# Nanobody design against a Planctomycetota tetratricopeptide repeat protein

Target, a tetratricopeptide repeat protein from a Planctomycetota bacterium: MPTIDEIQDLLRKEPGDVFLNYSLAMVQKKEGLDDEALASFDRCIELEPDYIAAWFHKGMFLAALGETEKAKAVLEAGIERARGCGDEHALGEMSEFLATLHA

Starting nanobody, numbered sequentially along the chain: QVQLVESGGGSVQAGGSLRLSCAASGSTSSIFAMGWFRQAPGKEREGVAALYVKYGLTYYANSVKGRFTVSLDNAKNTVYLQMNSLKPEDTALYYCAAAQRPRWLGIDESDFDYWGQGTQVTVSA

Predicted starting complex, target first:
Amino acid sequence: MPTIDEIQDLLRKEPGDVFLNYSLAMVQKKEGLDDEALASFDRCIELEPDYIAAWFHKGMFLAALGETEKAKAVLEAGIERARGCGDEHALGEMSEFLATLHA
Amino acid sequence: QVQLVESGGGSVQAGGSLRLSCAASGSTSSIFAMGWFRQAPGKEREGVAALYVKYGLTYYANSVKGRFTVSLDNAKNTVYLQMNSLKPEDTALYYCAAAQRPRWLGIDESDFDYWGQGTQVTVSA
């Protein structure tokens, strides 16, 4: 994984870059910065609501944190976004994960 | 369409070095990331390293961090994997891969759209 500092250096030049905000969220999650990671996922979704990876990873992260009802809501919203933009792979992955939360 | 051709594989003693090359051709301006994967006999293919072209960000699997370096020559559309301090467990078929879609950070096979045929690396004890 890149470091948080490396990603933040790039973000100072392009603060609205969706991939950089997504990358920041992923590294913050790995580093145990839970609140910061969720905020960074939210910035991705705000910048680009059809950035399906942000919905999926936010949902999985919420589930891992024990926030199961919030995880379901995020995944359901992400599934609708994936369906709307025709991303069948992401739709399938999120649907499969969501099913494990209903079990 | 993107086509990838690996080269530079071979046999080396433990502690040695090799440099793999992956030449990309076709619709290369749309490449978001290039990466290296490897598959040892009887094991699943695993991610080794990736480079995110626009950003210059790199990712390395923990098993190779500090020993392997990924780099890009934009003029030749070629990505390199410099492998130093090689160990017998690095023995594998090494694949180059390319991604056009900016979905994930990390080295997940499902994120990569195009694949080379692989080049063999064998490290003797």

Nothing here is measured; all structures and effects on binding are predicted.

## Trial 1: Y52→Q + Y59→L

In the nanobody's CDR2, Y52 rests on target F19 and Y59 on target M1. Introduce these mutations and you get a decline in predicted binding, so the starting design remains the running best. Both replacements keep their partners, but CDR3 loses contact with target M1, F56 and H57. The smaller side chains may seat the nanobody differently.

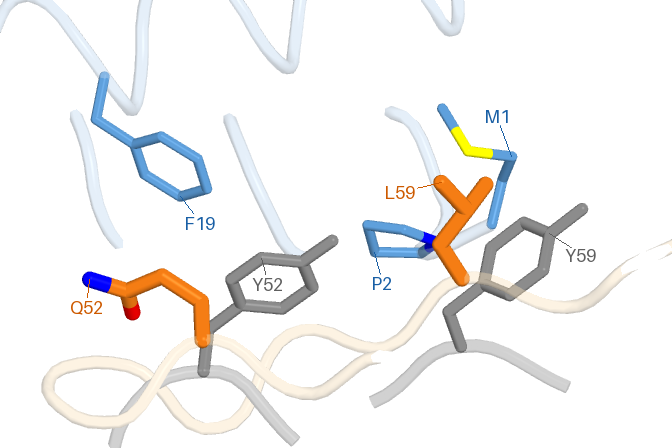
Y52→Q + Y59→L beside target M1, P2 and F19, with old side chains gray, new ones orange and target residues blue. Only one of the repeated predictions is pictured each time, with dashes for its possible hydrogen bonds; the text follows the consensus of the predictions, so the two can differ.

## Trial 2: K54→R + Y55→F

In CDR2, K54 forms salt bridges with target E14 and D17, while Y55 hydrogen-bonds to D17 and lies against D17, F19 and L20. This variant is a drop, predicted to bind far worse. It has no reliable docked position. Arginine keeps the charge but changes its geometry, and phenylalanine lacks the hydroxyl that probably engages D17; either could matter.

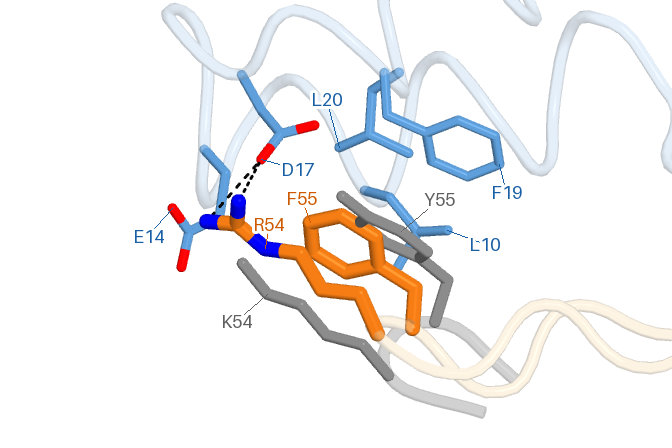
K54→R + Y55→F with target E14, D17, F19 and L20.

## Trial 3: Y59→V + W104→H

Y59 touches target M1, and W104 in CDR3 sits against target A53, F56 and H57. The pair probably improves binding, by prediction, and becomes the running best. V59 keeps M1. H104 stays against H57 and hydrogen-bonds to target Y22, although nanobody R103 loses its salt bridge to target D87. A smaller, polar ring may suit this partly polar patch, but its effect cannot be separated from valine's.

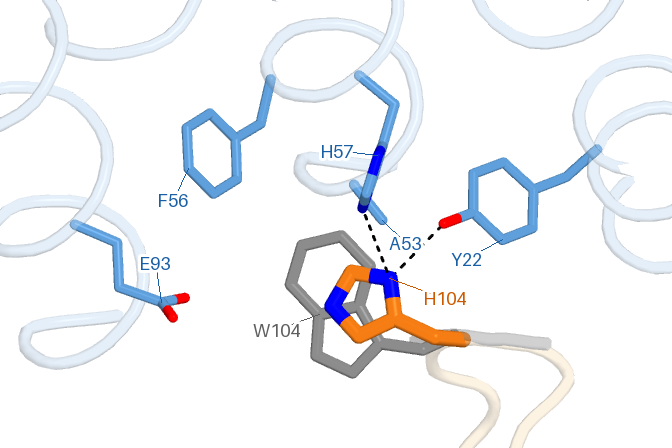
W104→H with target Y22, A53, F56, H57 and E93.

## Trial 4: Y55→I + L105→Y

Y55 holds target D17, F19 and L20, and L105 in CDR3 lies against target M1, P2, F19 and S23. Modeling suggests that these mutations greatly loosen binding versus the running best. No dependable pose emerges. Isoleucine cannot hydrogen-bond to D17, and tyrosine may crowd the space leucine fills.

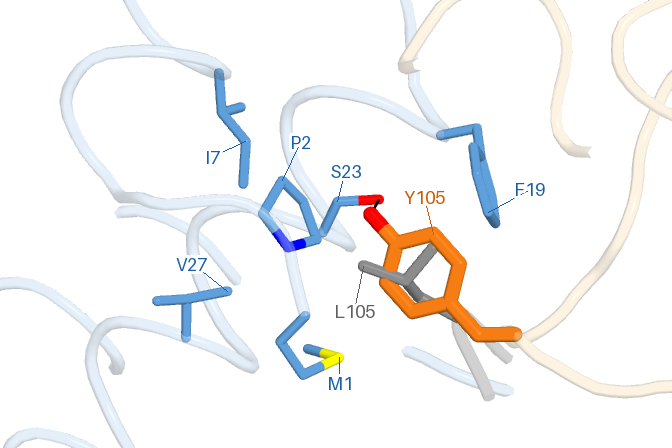
L105→Y with target M1, P2, F19 and S23.

## Trial 5: Y55→W + S110→P

Y55 is the hydrogen-bond partner of target D17, whereas S110 in CDR3 has no lasting target contact. Swapping both brings a steep decline in predicted binding. The placement of the nanobody becomes uncertain. Tryptophan is bulkier and holds its donor group in a different place, while proline may constrain the loop unfavorably.

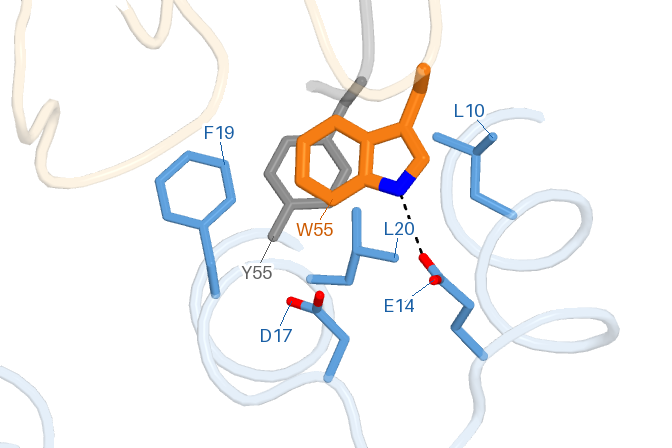
Y55→W with target E14, D17, F19 and L20.

## Trial 6: Y55→S + P102→A

Y55 and the CDR3 residue P102 both lean on target F19. The variant is another drop, with far weaker predicted binding. It fails to dock convincingly. Serine has a hydroxyl but probably lacks the reach to replace tyrosine, and alanine gives up proline's rigidity.

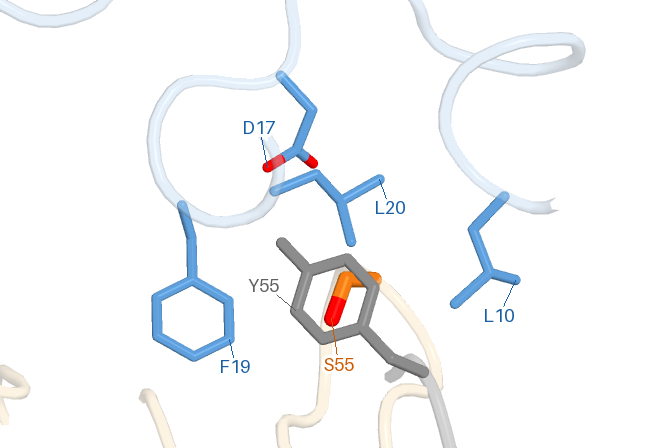
Y55→S with target D17, F19 and L20.

## Trial 7: H104→W + L105→F

H104 hydrogen-bonds to target Y22 and touches H57; L105 contacts target M1, P2, F19 and S23. Together the mutations are predicted to impair binding severely. W104 lands on target M1, M26 and V27, away from the patch it occupies in the starting design. F105 meets P2, F19, L20 and S23, and nanobody Y52 loses F19. Adjacent large rings may force the loop to rearrange.

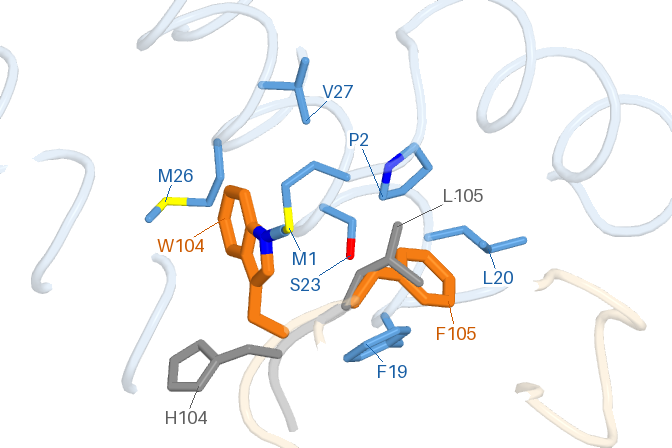
H104→W + L105→F with target M1, F19, M26 and V27, the old binder laid onto the new pose.

## Trial 8: Y52→W + R103→W

Y52 rests on target F19, while R103 in CDR3 only grazes target F19, Y22 and Y51. The modeled complex points to looser binding than the running best. W52 keeps F19. W103 settles against target A53, F56 and A90, with backbone hydrogen bonds to Y22 and H57, but nanobody H104 loses its bond to Y22. The new ring may compete with its neighbor for this patch.

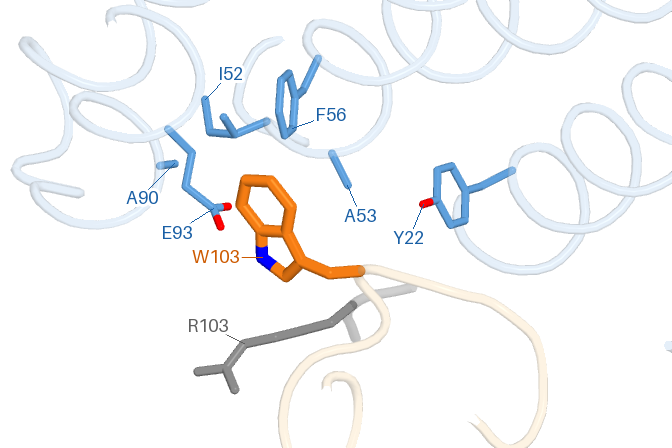
R103→W with target Y22, A53, F56 and A90.

## Trial 9: V59→Y + A99→G

V59 touches target M1, and A99 in CDR3 makes no consistent target contact. Introduce these mutations and you get a large improvement in predicted binding, and a new running best. The restored Y59 covers both M1 and P2. G99 stays off the target, but nanobody R101 and R103 now form salt bridges with target D87. The backbone of R103 bonds to target Y22 in place of H104, and L105 leaves M1 and P2. Glycine may let CDR3 settle differently, though tyrosine could share the credit.

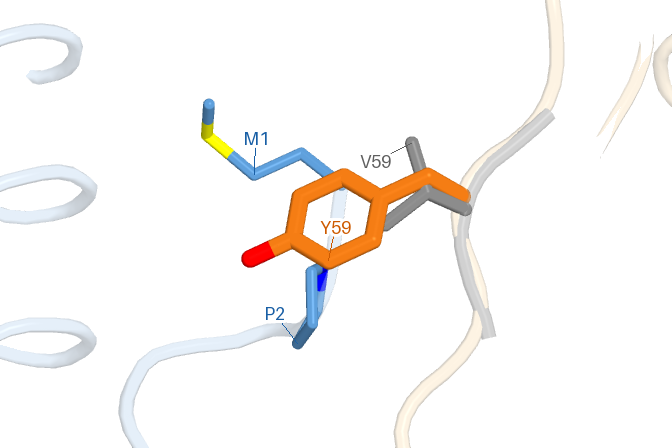
V59→Y with target M1 and P2.

## Trial 10: L57→F + L105→G

L57 in CDR2 contacts target P2 and L10, and L105 now lies against target F19, Y22, S23 and M26. This variant is dropped, as it is predicted to bind worse. F57 extends to F19 and L20, and CDR2 gains hydrogen bonds to target M1 and E14. However, G105 merely brushes Y22, nanobody K54 loses its salt bridge to E14, and P102 leaves F19. Removing leucine's hydrophobic bulk plausibly outweighs the gains.

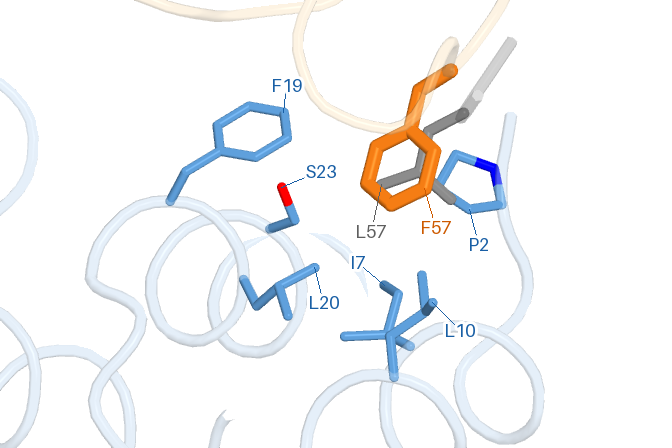
L57→F with target P2, L10, F19 and L20.

## Trial 11: Y52→F + L57→F

Y52 sits on target F19, and L57 on target P2 and L10. The pair probably impairs binding badly, according to the prediction. F52 keeps F19 and F57 again adds F19 and L20, but nanobody H104 loses target F56, H57 and E93. Extra bulk in CDR2 may tilt CDR3 away from its site.

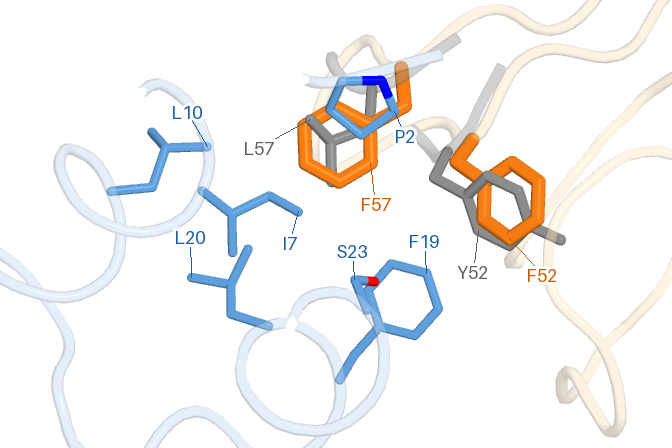
Y52→F + L57→F with target P2, L10, F19 and L20.

## Trial 12: K54→T + Y59→G

K54 pairs with target E14 and D17, and Y59 covers target M1 and P2. Modeling indicates much looser binding than the running best. No trustworthy complex forms, plausibly because threonine removes the positive charge and glycine removes the packing surface.

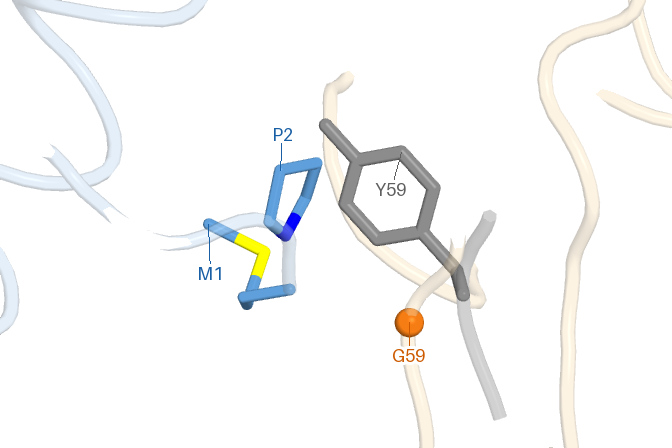
Y59→G with target M1 and P2.

## Trial 13: K54→G + L57→I

K54 supplies the salt bridges to target E14 and D17, while L57 touches target P2 and L10. With both replaced, predicted binding declines sharply. The binding position is unresolved. Losing lysine seems the likelier cause, although isoleucine's branching near the backbone could also disturb the fit.

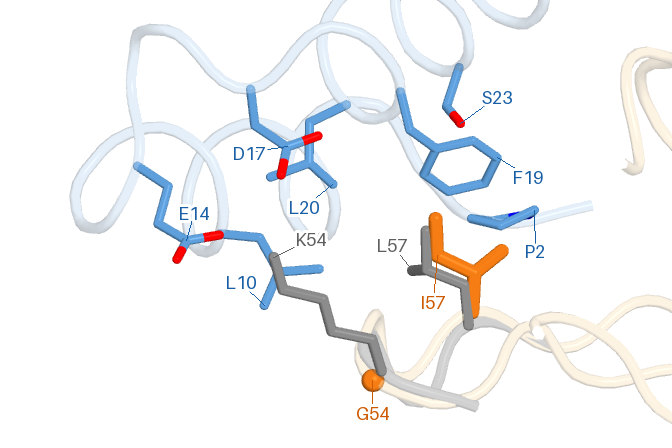
K54→G + L57→I with target P2, L10, E14 and D17, the variant laid onto the earlier design's pose.

## Trial 14: I107→L + E109→P

Neither I107 nor E109, both in CDR3, keeps a steady hold on the target. The variant is a keeper, predicted to bind better, and becomes the running best. The new residues also stay off the target, so contacts do not explain the gain. Proline might stiffen the loop, or losing glutamate might ease repulsion from an acidic target.

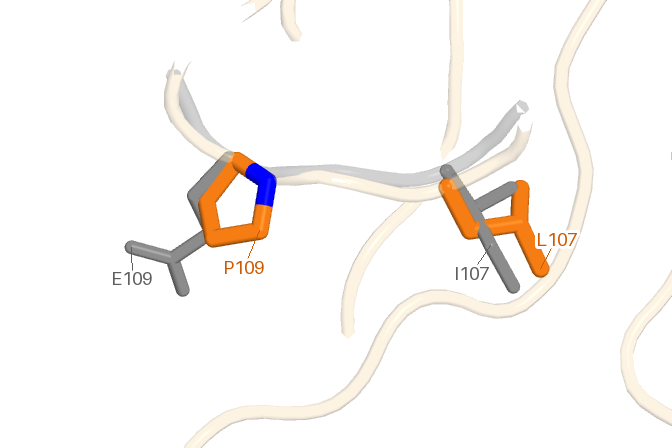
I107→L + E109→P, with no target residue close enough to be drawn.

## Trial 15: R101→G + S110→P

In CDR3, R101 forms a salt bridge with target D87, and S110 skims target H89. These mutations are expected to impair binding heavily. Neither replacement holds a stable target contact. The lost charge pair is a plausible cause, though proline may also distort the loop.

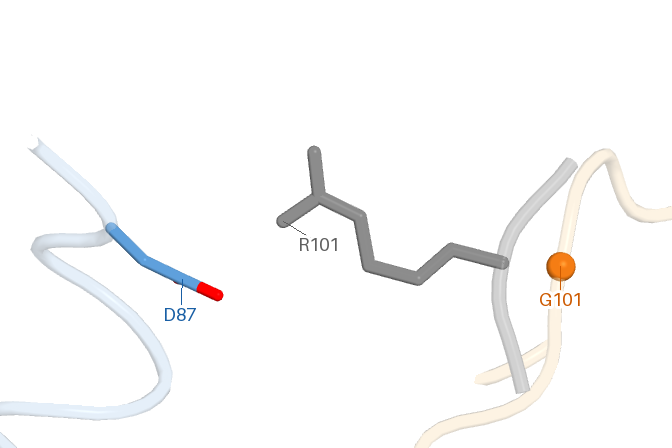
R101→G with target D87.

## Trial 16: L57→N + R101→T

L57 lies against target P2 and L10, and R101 pairs with target D87. The model suggests far weaker binding than the running best. It cannot place the variant with confidence. Polar asparagine probably suits the hydrophobic patch poorly, and threonine cannot form the salt bridge.

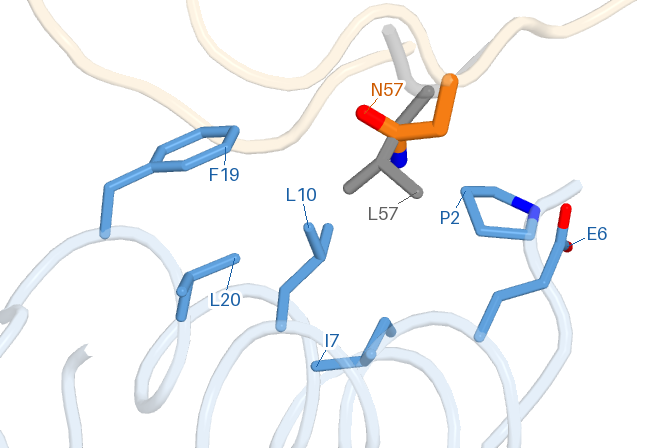
L57→N with target P2, L10, F19 and L20, the variant laid onto the earlier design's pose.

## Trial 17: Y55→L + Y59→L

Y55 engages target D17, F19 and L20, and Y59 rests on target M1 and P2. Put leucine at both and you get a large decline in predicted binding. No reliable pose remains. Leucine is hydrophobic, but likely cannot stand in for the flat rings or the hydrogen bond to D17.

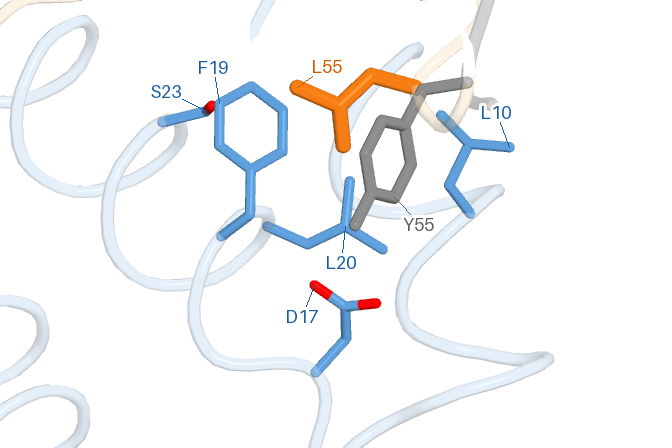
Y55→L with target D17, F19 and L20, the variant laid onto the earlier design's pose.

## Trial 18: H104→Y + L105→R

H104 touches target F56 and hydrogen-bonds to H57 and E93, while L105 contacts target F19, Y22, S23 and M26. This variant is a drop, predicted to bind far worse. Both new side chains only graze the target, and nanobody R101, P102 and R103 lose links to target D87, F19 and Y22, respectively. A larger ring beside a charge in a mostly hydrophobic site probably unseats CDR3.

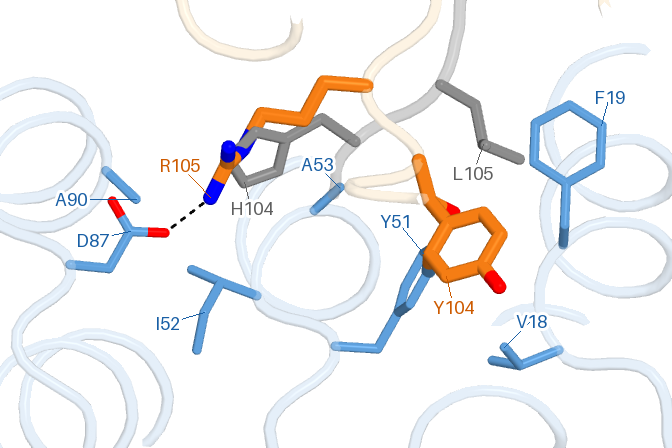
H104→Y + L105→R with target F19, Y51, A53 and D87, the old binder laid onto the new pose.

## The best design

The design from trial 14 is best overall, with a confidently modeled interface and far better predicted binding than the start. It carries A99→G + W104→H + I107→L + E109→P, with Y59 restored.

Final sequence: QVQLVESGGGSVQAGGSLRLSCAASGSTSSIFAMGWFRQAPGKEREGVAALYVKYGLTYYANSVKGRFTVSLDNAKNTVYLQMNSLKPEDTALYYCAAGQRPRHLGLDPSDFDYWGQGTQVTVSA

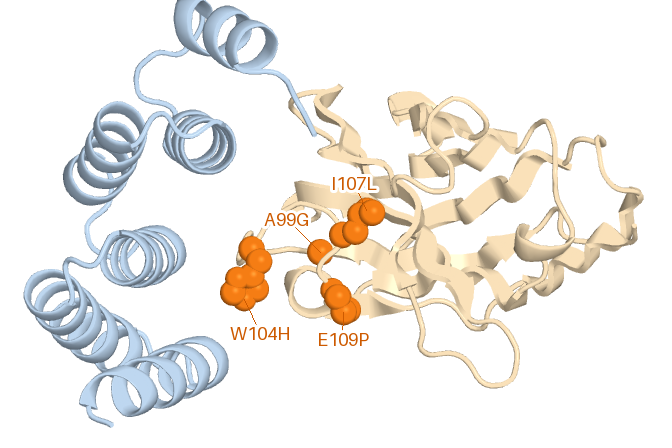
The whole final complex, with the target pale blue, the binder pale orange and side chains that differ from the start as orange spheres.

## What this target wants

The predictions favor surrounding target F19 with aromatic and hydrophobic side chains: nanobody F32, Y52, Y55, P102 and L105. They favor leucine at 57 against target P2 and L10, and tyrosine at 59 over M1 and P2.

For the target's acidic loops, they favor positive partners: K54 for E14 and D17, and R101 and R103 for D87. Tyrosine at 55 adds a hydrogen bond to D17, and a compact, polar histidine at 104 bonds to target H57 and E93. Away from the interface, G99, L107 and P109 accompany predicted gains.

The predictions argue against replacing K54 or Y55, since every such variant loses a reliable pose. They also disfavor removing the charge at 101, adding bulk at 57, placing proline at 110, or exchanging L105 for an aromatic, a charged residue or glycine. All mutations come in pairs, so these single-position preferences remain inferences.